# Heavy and light chain substitutions in an antibody Fv against a predicted N-acetyltransferase

The target was the predicted N-acetyltransferase YhbS from Halobacteriales, possibly one domain of the full protein: MTVRPATPDEHLSVMRIVNAAMLETDASEVKERIEEETVLVAEEENRILGTAVLDPRDSGTHIDAIAVLRARRGQGIGRELVETARERLGRLTAEFDPKVRPFYESLGFDIESVEDREERLLGTLEREH

The starting antibody, with each chain numbered sequentially from its first residue: VH: EVQLQQSGPVLVKPGASVKISCKASGYDFGSMLIHWVRQSNGKSLEWIGRILDAWDSISYKHNFKDKASLTVDKSSSTAYMELHSLTSEDSAVYYCARQRLDYWGQGTTLTVSS VL: QAVVTQESALTTSPGETVTLTCRSSTGAVTTDFFANWVQEKPDHLFTGLIAGTINRFPGVPARFSGSLIGDKAALTITGAQTEDEAIYFCALERFRYWVFGGGTKLTVL

Structure prediction before any mutation:
């Protein structure tokens, strides 16, 4: 399994995975992010298994969306996406619902509540040493 | 504060090479593209190329692929552009700019004169 | 091969609304290109205003907005101010290559 930036011809494959996970992500923004090499794919035998849509910011890189093919969940693909993003891009942030908290906790994110939105959490993962 | 600090002005003779630096601060240098652009006669801007340290990715405009060489030094958060076989037509102000063109360096004036 | 076309010059007055446009010779901006807007002030002072056709950078005054008008990108300044006198470049990205327009000189009198 290899984690790498998506290529421009992979836009539809990325959108299919994101949409199947019922994540609301603008298709034209994803296309732009692919041009900037801030969309990662997890690939095995020329098949895309998962994707992370990233947004580099001054204070760190935000994970806008992360999704894995339903049949391949629970196999460490999401972990590989996040760990590769951390290694290559540095400090990461994410905002998510409490139901996915265990995923981010297992990766070592420092998690806090978003004060004005009771059902949202903010996670931060510092750059590797 | 995000800053891109470029090396100072350069005066060289035709046929020389020059290396222009762009030191970034205030953000995670490897996570974002650095573009190189030149402005001739204070008028039009020409995109030269872009480099992304995170994935060792480089793209050049076709007419600059033999003129320019882009590199980075991650340990110093510095991008470099080397310009080769200079002629008077390469005299311009050269800029680095961050991804999406939000922050620009102050410019490096290159004068190629005999 | 793309040619990016902008108005060469526009004149406005303080408090007025002015719109700058950006056209590509090879296709609609939203299907083939994403537009970025950059301001050049005297002494080669460049700053970004808009990315992705519509997204204003943090710290850019709210009077600047990006939009689409037909097949063109547009930069609108709502309530122009004297400090907005500058040259405005449109930059389009396609397939990791960038093309700049010729720039619009905005005069605020």
């Amino acid at each position: 399994m290899t984690v790498r930036p998506a290529t421009p011809d992979e836009h539809l494959s990325v959108m299919r995975i994101v949409n199947a996970a019922m994540l609301e992500t603008d298709a034209s923004e994803v296309k732009e992010r692919i041009e900037e090499e801030t969309v990662l794919v997890a690939e095995e035998e020329n098949r895309i298994l998962g994707t992370a849509v990233l947004d580099p910011r001054d204070s760190g890189t935000h994970i806008d969306a992360i999704a894995v093919l339903r049949a391949r969940r629970g196999q460490g693909i999401g972990r590989e996406l996040v760990e590769t993003a951390r290694e290559r891009l540095g400090r990461l942030t994410a905002e998510f619902d409490p139901k996915v908290r265990p995923f981010y906790e297992s990766l070592g994110f420092d998690i806090e509540s978003v004060e004005d939105r009771e059902e949202r959490l903010l996670g931060t993962l510092e750059r590797e040493h | 504060e995000v800053q891109l600090q470029q090396s100072g002005p350069v005066l060289v003779k035709p046929g020389a090479s020059v290396k222009i630096s762009c030191k970034a601060s205030g953000y995670d240098f490897g996570s974002m593209l650095i573009h190189w652009v030149r402005q001739s006669n204070g008028k039009s801007l020409e995109w030269i190329g872009r480099i992304l340290d995170a994935w060792d990715s480089i793209s050049y405009k076709h007419n600059f692929k033999d003129k320019a060489s882009l590199t980075v030094d991650k340990s110093s958060s510095t991008a470099y552009m080397e310009l080769h076989s200079l002629t008077s037509e390469d005299s311009a102000v050269y800029y680095c700019a961050r991804q999406r063109l939000d922050y620009w360096g102050q410019g490096t004036t290159l004068t190629v004169s005999s | 091969q793309a040619v990016v076309t902008q108005e060469s010059a526009l004149t406005t007055s303080p408090g007025e609304t002015v719109t700058l446009t950006c056209r590509s010779s090879t296709g609609a901006v939203t299907t083939d290109f994403f537009a970025n807007w950059v301001q050049e002030k005297p002494d080669h002072l460049f700053t970004g205003l808009i990315a992705g056709t519509i997204n204003r950078f943090p710290g850019v005054p709210a009077r600047f907005s990006g939009s689409l008008i037909g097949d063109k990108a547009a930069l609108t300044i709502t309530g122009a101010q004297t400090e907005d006198e500058a040259i405005y470049f449109c930059a389009l990205e396609r397939f990791r290559y960038w093309v700049f327009g010729g720039g619009t000189k905005l005069t605020v009198l």

Every structure and every effect on binding reported here was computed from models, not measured.

## 1. Heavy M32F

The first substitution was M32F in CDR-H1 of the heavy chain. M32 had packed against the target's strand residues P56 and R57. The variant ranked far lower than the starting design, which remained the running best. No dependable placement of F32 on the target was obtained, so its contacts could not be read. One possible reason is that a stiff aromatic ring suited this spot less well than methionine's flexible chain.

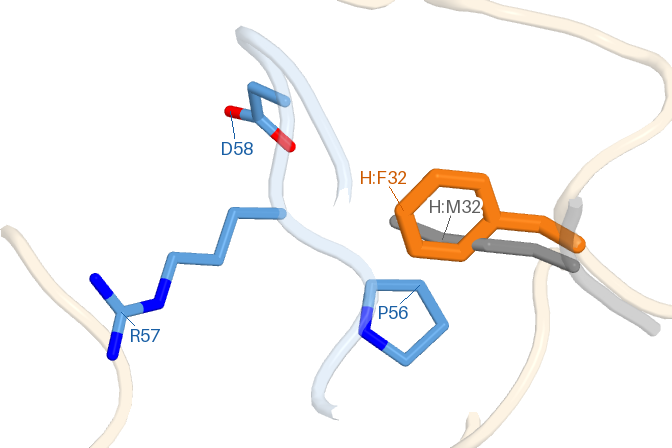
Close-up of heavy M32F laid onto the earlier design's pose, near target P56, R57 and D58, with the old side chain gray, the new one orange and the target's residues blue. These views use one predicted model apiece and draw its polar contacts as dashes; the description keeps to bonds found in a majority of the models.

## 2. Heavy R100Y with light R96N

This round changed one arginine in each chain's third CDR. Heavy R100 had formed salt bridges with target E36 and D55, although target R33, a like charge, lay close by. Light R96 had paired with target E37 and hydrogen-bonded to the backbone of I34 and E35. Together the substitutions were predicted to be strongly deleterious, and the running best was kept. The model gave no reliable position for either new residue. Both replacements removed a positive charge facing acidic residues, which probably contributed, but the pair cannot show which mattered more.

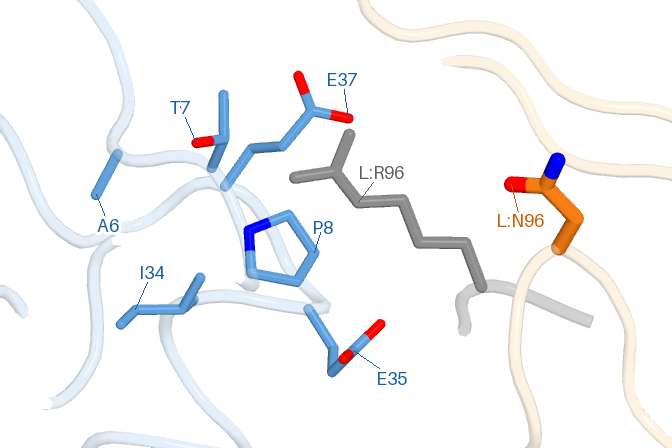
Close-up of light R96N laid onto the earlier design's pose, with target A6, T7, P8, I34, E35 and E37 drawn.

## 3. Heavy R50N with heavy L52Y

Both substitutions fell in CDR-H2 and faced the same target residue, E37. R50 had made a salt bridge with it, and L52 had packed against it. The double variant scored far below the running best and was dropped. Its binding pose was too uncertain to assign contacts to N50 or Y52. Asparagine carries no charge to pair with E37, a likely handicap, but the part played by L52Y was not separated.

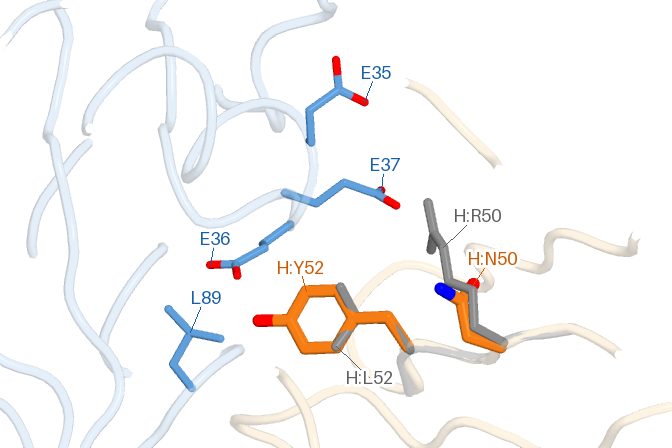
Close-up of heavy L52Y and R50N laid onto the earlier design's pose, with target E35, E36, E37 and L89 drawn.

## 4. Heavy W55F

W55, also in CDR-H2, had packed against the target's R4, P5, L40 and R88. Replacing it with phenylalanine kept an aromatic ring but a smaller one. The predicted effect was strongly negative, and the running best did not change. The modelled antibody moved on the target, F55 held no lasting contact, and heavy A54 lost its backbone hydrogen bond to R88. The smaller ring may have anchored the loop less firmly, though the contacts do not show why the whole pose moved.

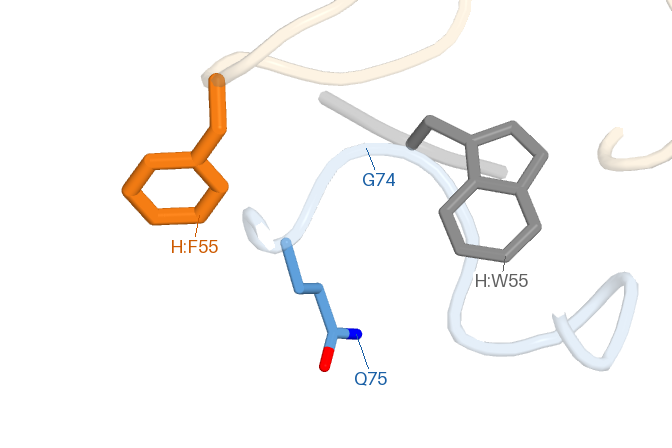
Close-up of heavy W55F with the old binder laid onto the new pose, with target G74 and Q75 drawn.

## 5. Light F95W

F95 in CDR-L3 had only grazed target E35. The substitution put a larger aromatic residue there. It was predicted to be neutral, so the running best stood. W95 packed against target P8, and its backbone hydrogen-bonded to E35, while heavy R100 lost its salt bridge with D55. The new contacts and the lost charge pair may have offset one another.

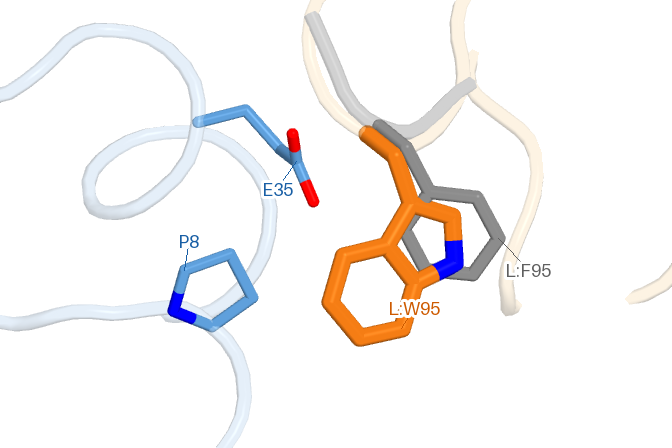
Close-up of light F95W, with target P8 and E35 drawn.

## 6. Light R96Y

R96, two-thirds of the way along no helix or strand but in the CDR-L3 loop, had made a salt bridge with target E37, packed against E35 and E37, and hydrogen-bonded to the backbone of I34 and E35. Tyrosine took its place. The variant ranked far lower, leaving the running best in place. The pose shifted and Y96 kept no stable contact with the target; light G52 also lost its backbone hydrogen bond to E32. Tyrosine is polar but uncharged, so the likely cost was the lost attraction to this acidic stretch.

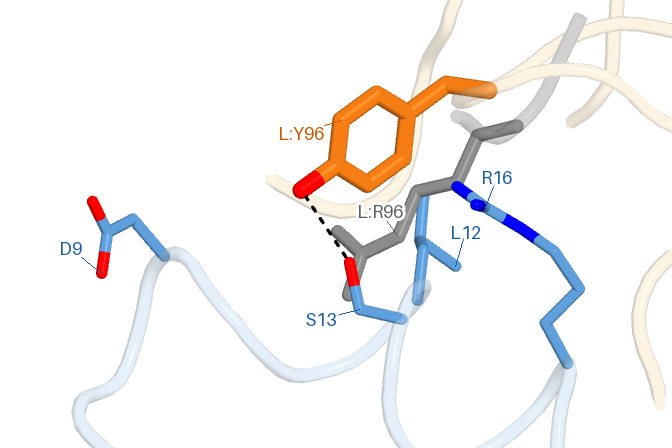
Close-up of light R96Y with the old binder laid onto the new pose, with target D9, L12, S13 and R16 drawn.

## 7. Heavy S31A with light F95Y

Heavy S31 in CDR-H1 had packed against target L89, and light F95 had grazed E35. The first substitution removed a hydroxyl group; the second added one. The pair ranked higher than the running best and replaced it. A31 still packed against L89, while Y95 packed against P8 and its backbone hydrogen-bonded to E35. W95 had made the same contacts in round 5 without a gain, so they do not explain this result alone. The credit remains shared between the two substitutions.

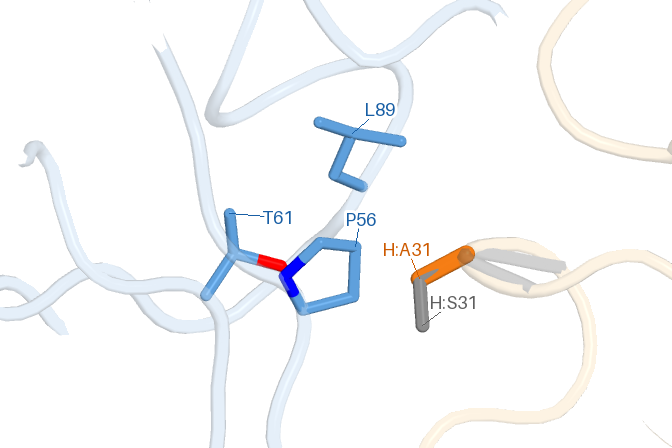
Close-up of heavy S31A, with target P56, T61 and L89 drawn.

## 8. Heavy L33I with heavy W55F

L33 in CDR-H1 had packed against target E36, and W55 against R4, P5, L40 and R88. Against the new running best, the combination was predicted to be neutral and was not carried forward. I33 kept the contact with E36. F55 stayed in place this time, packing against P5, L40, R88 and L89 but no longer R4. Heavy V2 lost its contact with D58, and light E93 its packing on E35. Phenylalanine could evidently occupy this greasy patch in the model, but the contacts do not reveal whether L33I helped it do so.

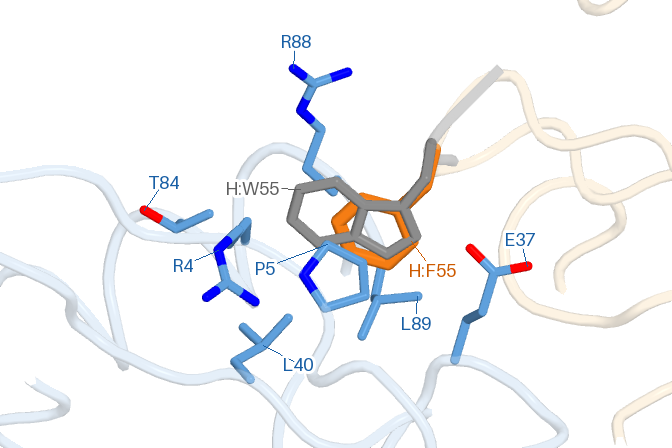
Close-up of heavy W55F, with target R4, P5, E37, L40, T84, R88 and L89 drawn.

## 9. Light R94A

R94 in CDR-L3 had come only marginally close to target E35. Alanine removed its long, charged side chain. The variant scored level with the running best, which was retained. A94 had the same marginal approach to E35. Since the arginine had formed no salt bridge with the target, there was probably little to lose.

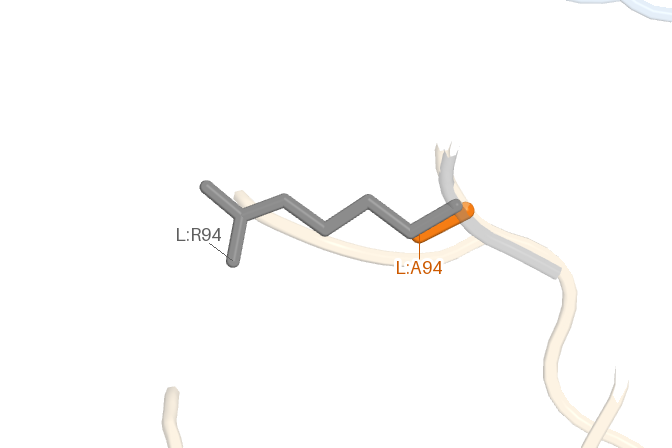
Close-up of light R94A, with no target residue near enough to be drawn.

## 10. Heavy W55F

This round made the W55F substitution alone in the improved background. W55 still packed against target R4, P5, L40 and R88. The variant ranked far below the running best and was rejected. As in round 4, the pose shifted and F55 found no stable contact; A54's backbone hydrogen bond to R88 also disappeared. The smaller ring may again have been a weaker anchor, yet round 8 showed that its loss could be tolerated in another combination.

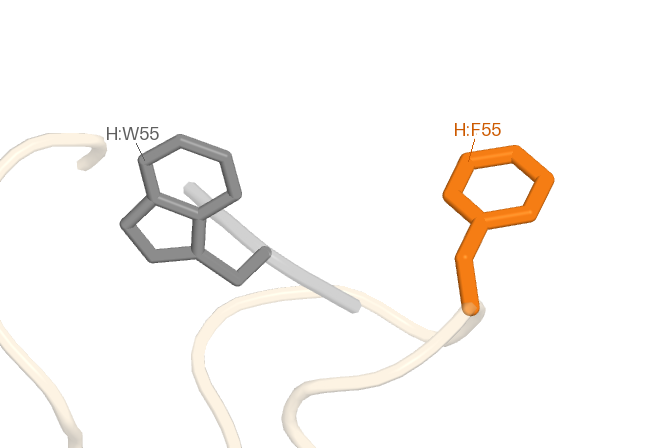
Close-up of heavy W55F with the old binder laid onto the new pose, with no target residue near enough to be drawn.

## 11. Heavy G30P

G30 in CDR-H1 had made no lasting contact with the target. Proline replaced it, adding bulk next to A31. The predicted effect was positive, and this design became the running best. P30 only brushed R88 and L89. Nearby, the side chain of heavy D28 gained a hydrogen bond to the backbone of R91, while light F34 lost its packing on E35. The added bulk may have helped slightly at the helix end, but such modest contacts do not fully explain the gain.

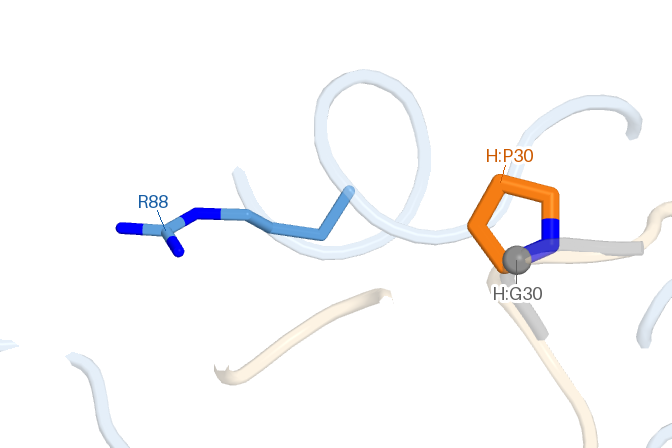
Close-up of heavy G30P, with target R88 drawn.

## 12. Heavy R98Y

R98 in CDR-H3 had formed a salt bridge with target D58, in a loop. Tyrosine replaced it. The substitution was predicted to be highly deleterious, so the running best was unchanged. Y98 had no stable target contact. Heavy V2 lost D58, M32 lost P56, and D28 lost its hydrogen bond to R91. New contacts elsewhere, including a salt bridge between heavy R100 and E32, did not compensate. The missing positive charge opposite D58 is the likeliest cause.

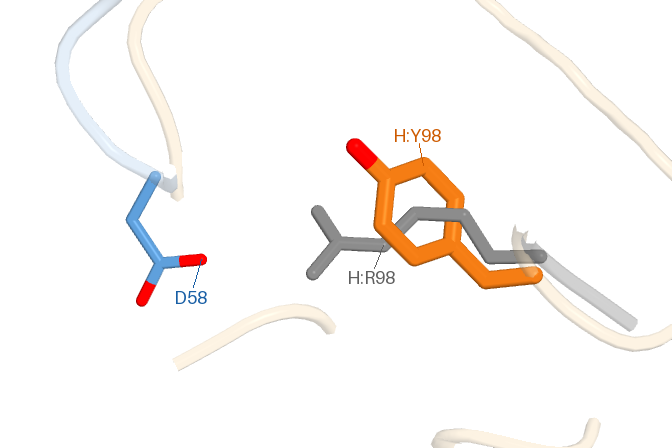
Close-up of heavy R98Y, with target D58 drawn.

## 13. Heavy W55F with light E93P

W55 had kept its packing on target R4, P5, L40 and R88. Light E93, in CDR-L3, had packed against E35 despite their like charges. The double variant ranked far lower and was set aside. F55 packed against P5, L40, R88 and L89, but P93 made no lasting contact. Heavy A54 lost its backbone hydrogen bond to R88, and D28 its bond to R91. Removing a like charge might have been expected to help, so the contacts leave the size of the loss unexplained, and neither substitution can be blamed alone.

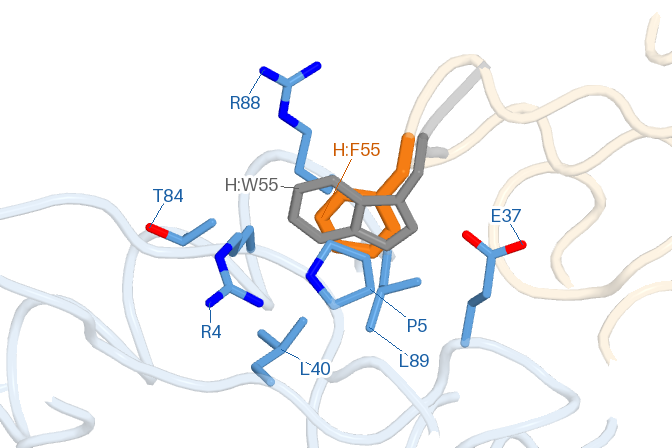
Close-up of heavy W55F, with target R4, P5, E37, L40, T84, R88 and L89 drawn.

## 14. Light D32S

D32 in CDR-L1 had formed a salt bridge with helix residue K31 of the target. Serine is smaller and uncharged. The variant scored far below the running best, which was kept. No trustworthy pose emerged for S32. Losing the negative charge opposite K31 probably weakened this edge of the interface.

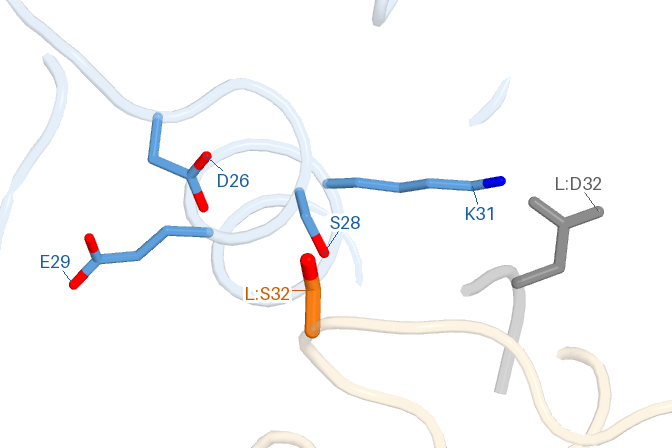
Close-up of light D32S laid onto the earlier design's pose, with target D26, S28, E29 and K31 drawn.

## 15. Heavy D28Y

D28 in CDR-H1 had made a salt bridge with target R127 and a side-chain hydrogen bond to the backbone of R91. Tyrosine exchanged that charge for an aromatic ring. The predicted effect was neutral, and the running best held. Y28 packed against L89, G90 and R127, and heavy R100 gained a salt bridge with D55, while V2 lost its contact with D58. Aromatic packing may have made up for the missing charge pair.

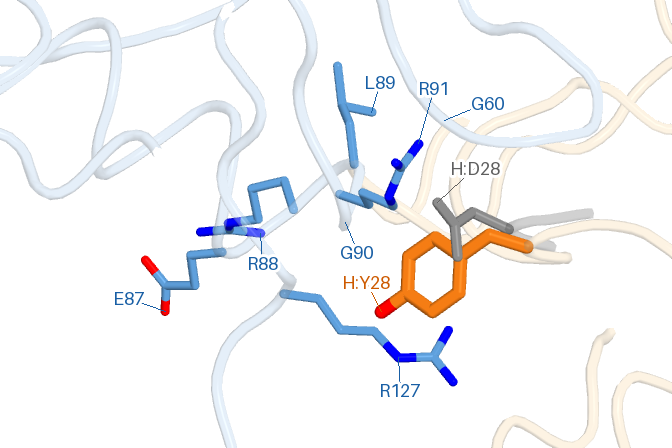
Close-up of heavy D28Y, with target G60, E87, R88, L89, G90, R91 and R127 drawn.

## 16. Heavy D28Y with heavy W55F

This round joined D28Y to W55F. D28 had bonded to target R127 and R91, and W55 had packed on R4, P5, L40 and R88. The pair ranked about level with the running best, which was not replaced. Y28 packed against L89, G90 and R127; F55 packed against P5, L40, R88 and L89. The extra aromatic packing from Y28 may have helped offset the smaller ring at 55.

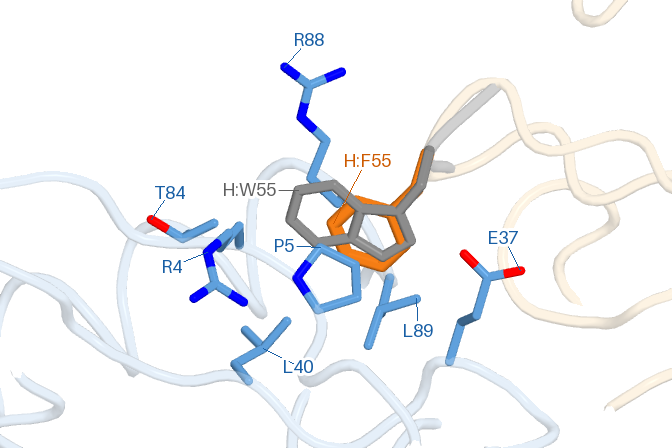
Close-up of heavy W55F, with target R4, P5, E37, L40, T84, R88 and L89 drawn.

## 17. Heavy M32F with light R94A

M32 had packed against target P56 and R57, whereas light R94 had no stable contact. The pair was predicted to be strongly deleterious, and the running best stayed. Neither new residue could be placed with confidence. R94A had been neutral in round 9 and M32F strongly negative in round 1, so the ring at 32 was the likelier problem.

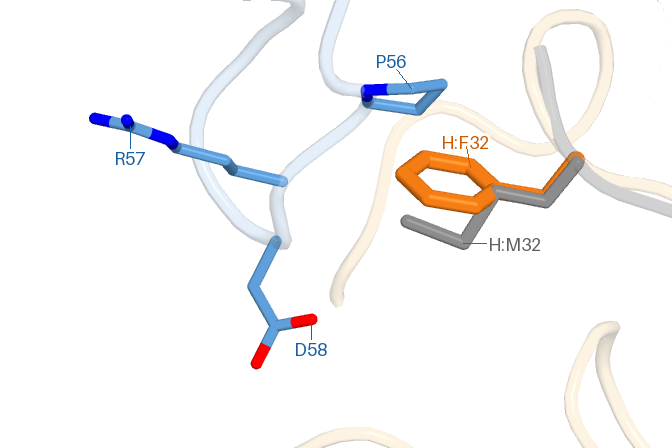
Close-up of heavy M32F laid onto the earlier design's pose, with target P56, R57 and D58 drawn.

## Final design

The overall best was the design from round 11, carrying heavy G30P, heavy S31A and light F95Y, which ranked higher than the starting antibody: VH: EVQLQQSGPVLVKPGASVKISCKASGYDFPAMLIHWVRQSNGKSLEWIGRILDAWDSISYKHNFKDKASLTVDKSSSTAYMELHSLTSEDSAVYYCARQRLDYWGQGTTLTVSS VL: QAVVTQESALTTSPGETVTLTCRSSTGAVTTDFFANWVQEKPDHLFTGLIAGTINRFPGVPARFSGSLIGDKAALTITGAQTEDEAIYFCALERYRYWVFGGGTKLTVL

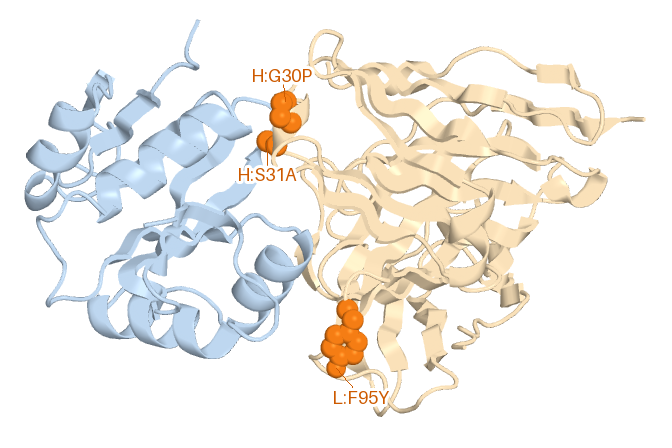
The whole final complex, with the target pale blue, the binder pale orange and the side chains that differ from the start shown as orange spheres.

## What this target wants from a binder

The predictions favor positive side chains facing the target's acidic residues: heavy R98 opposite D58 and light R96 opposite E37. Uncharged replacements at each ranked far lower. Heavy R50 and R100 appear to play similar roles, but were tested only in pairs. The reverse applies at K31, where light D32 supplies a negative charge that serine could not replace.

Heavy position 32 favors methionine over phenylalanine against P56 and R57. Heavy position 55 favors a large aromatic residue over R4, P5, L40 and R88. Tryptophan was the safer choice: phenylalanine failed alone and with light E93P, but was neutral alongside heavy L33I or D28Y.

Other positions allow more freedom. Heavy 28 accepted aspartate or tyrosine, and light 94 accepted alanine. Proline at heavy 30 was predicted to be beneficial; alanine at heavy 31 and tyrosine at light 95 were beneficial together, with their separate contributions unresolved. The main thing to avoid is removing a charge that already has an opposite partner on the target, unless, as at heavy 28, new packing can take its place.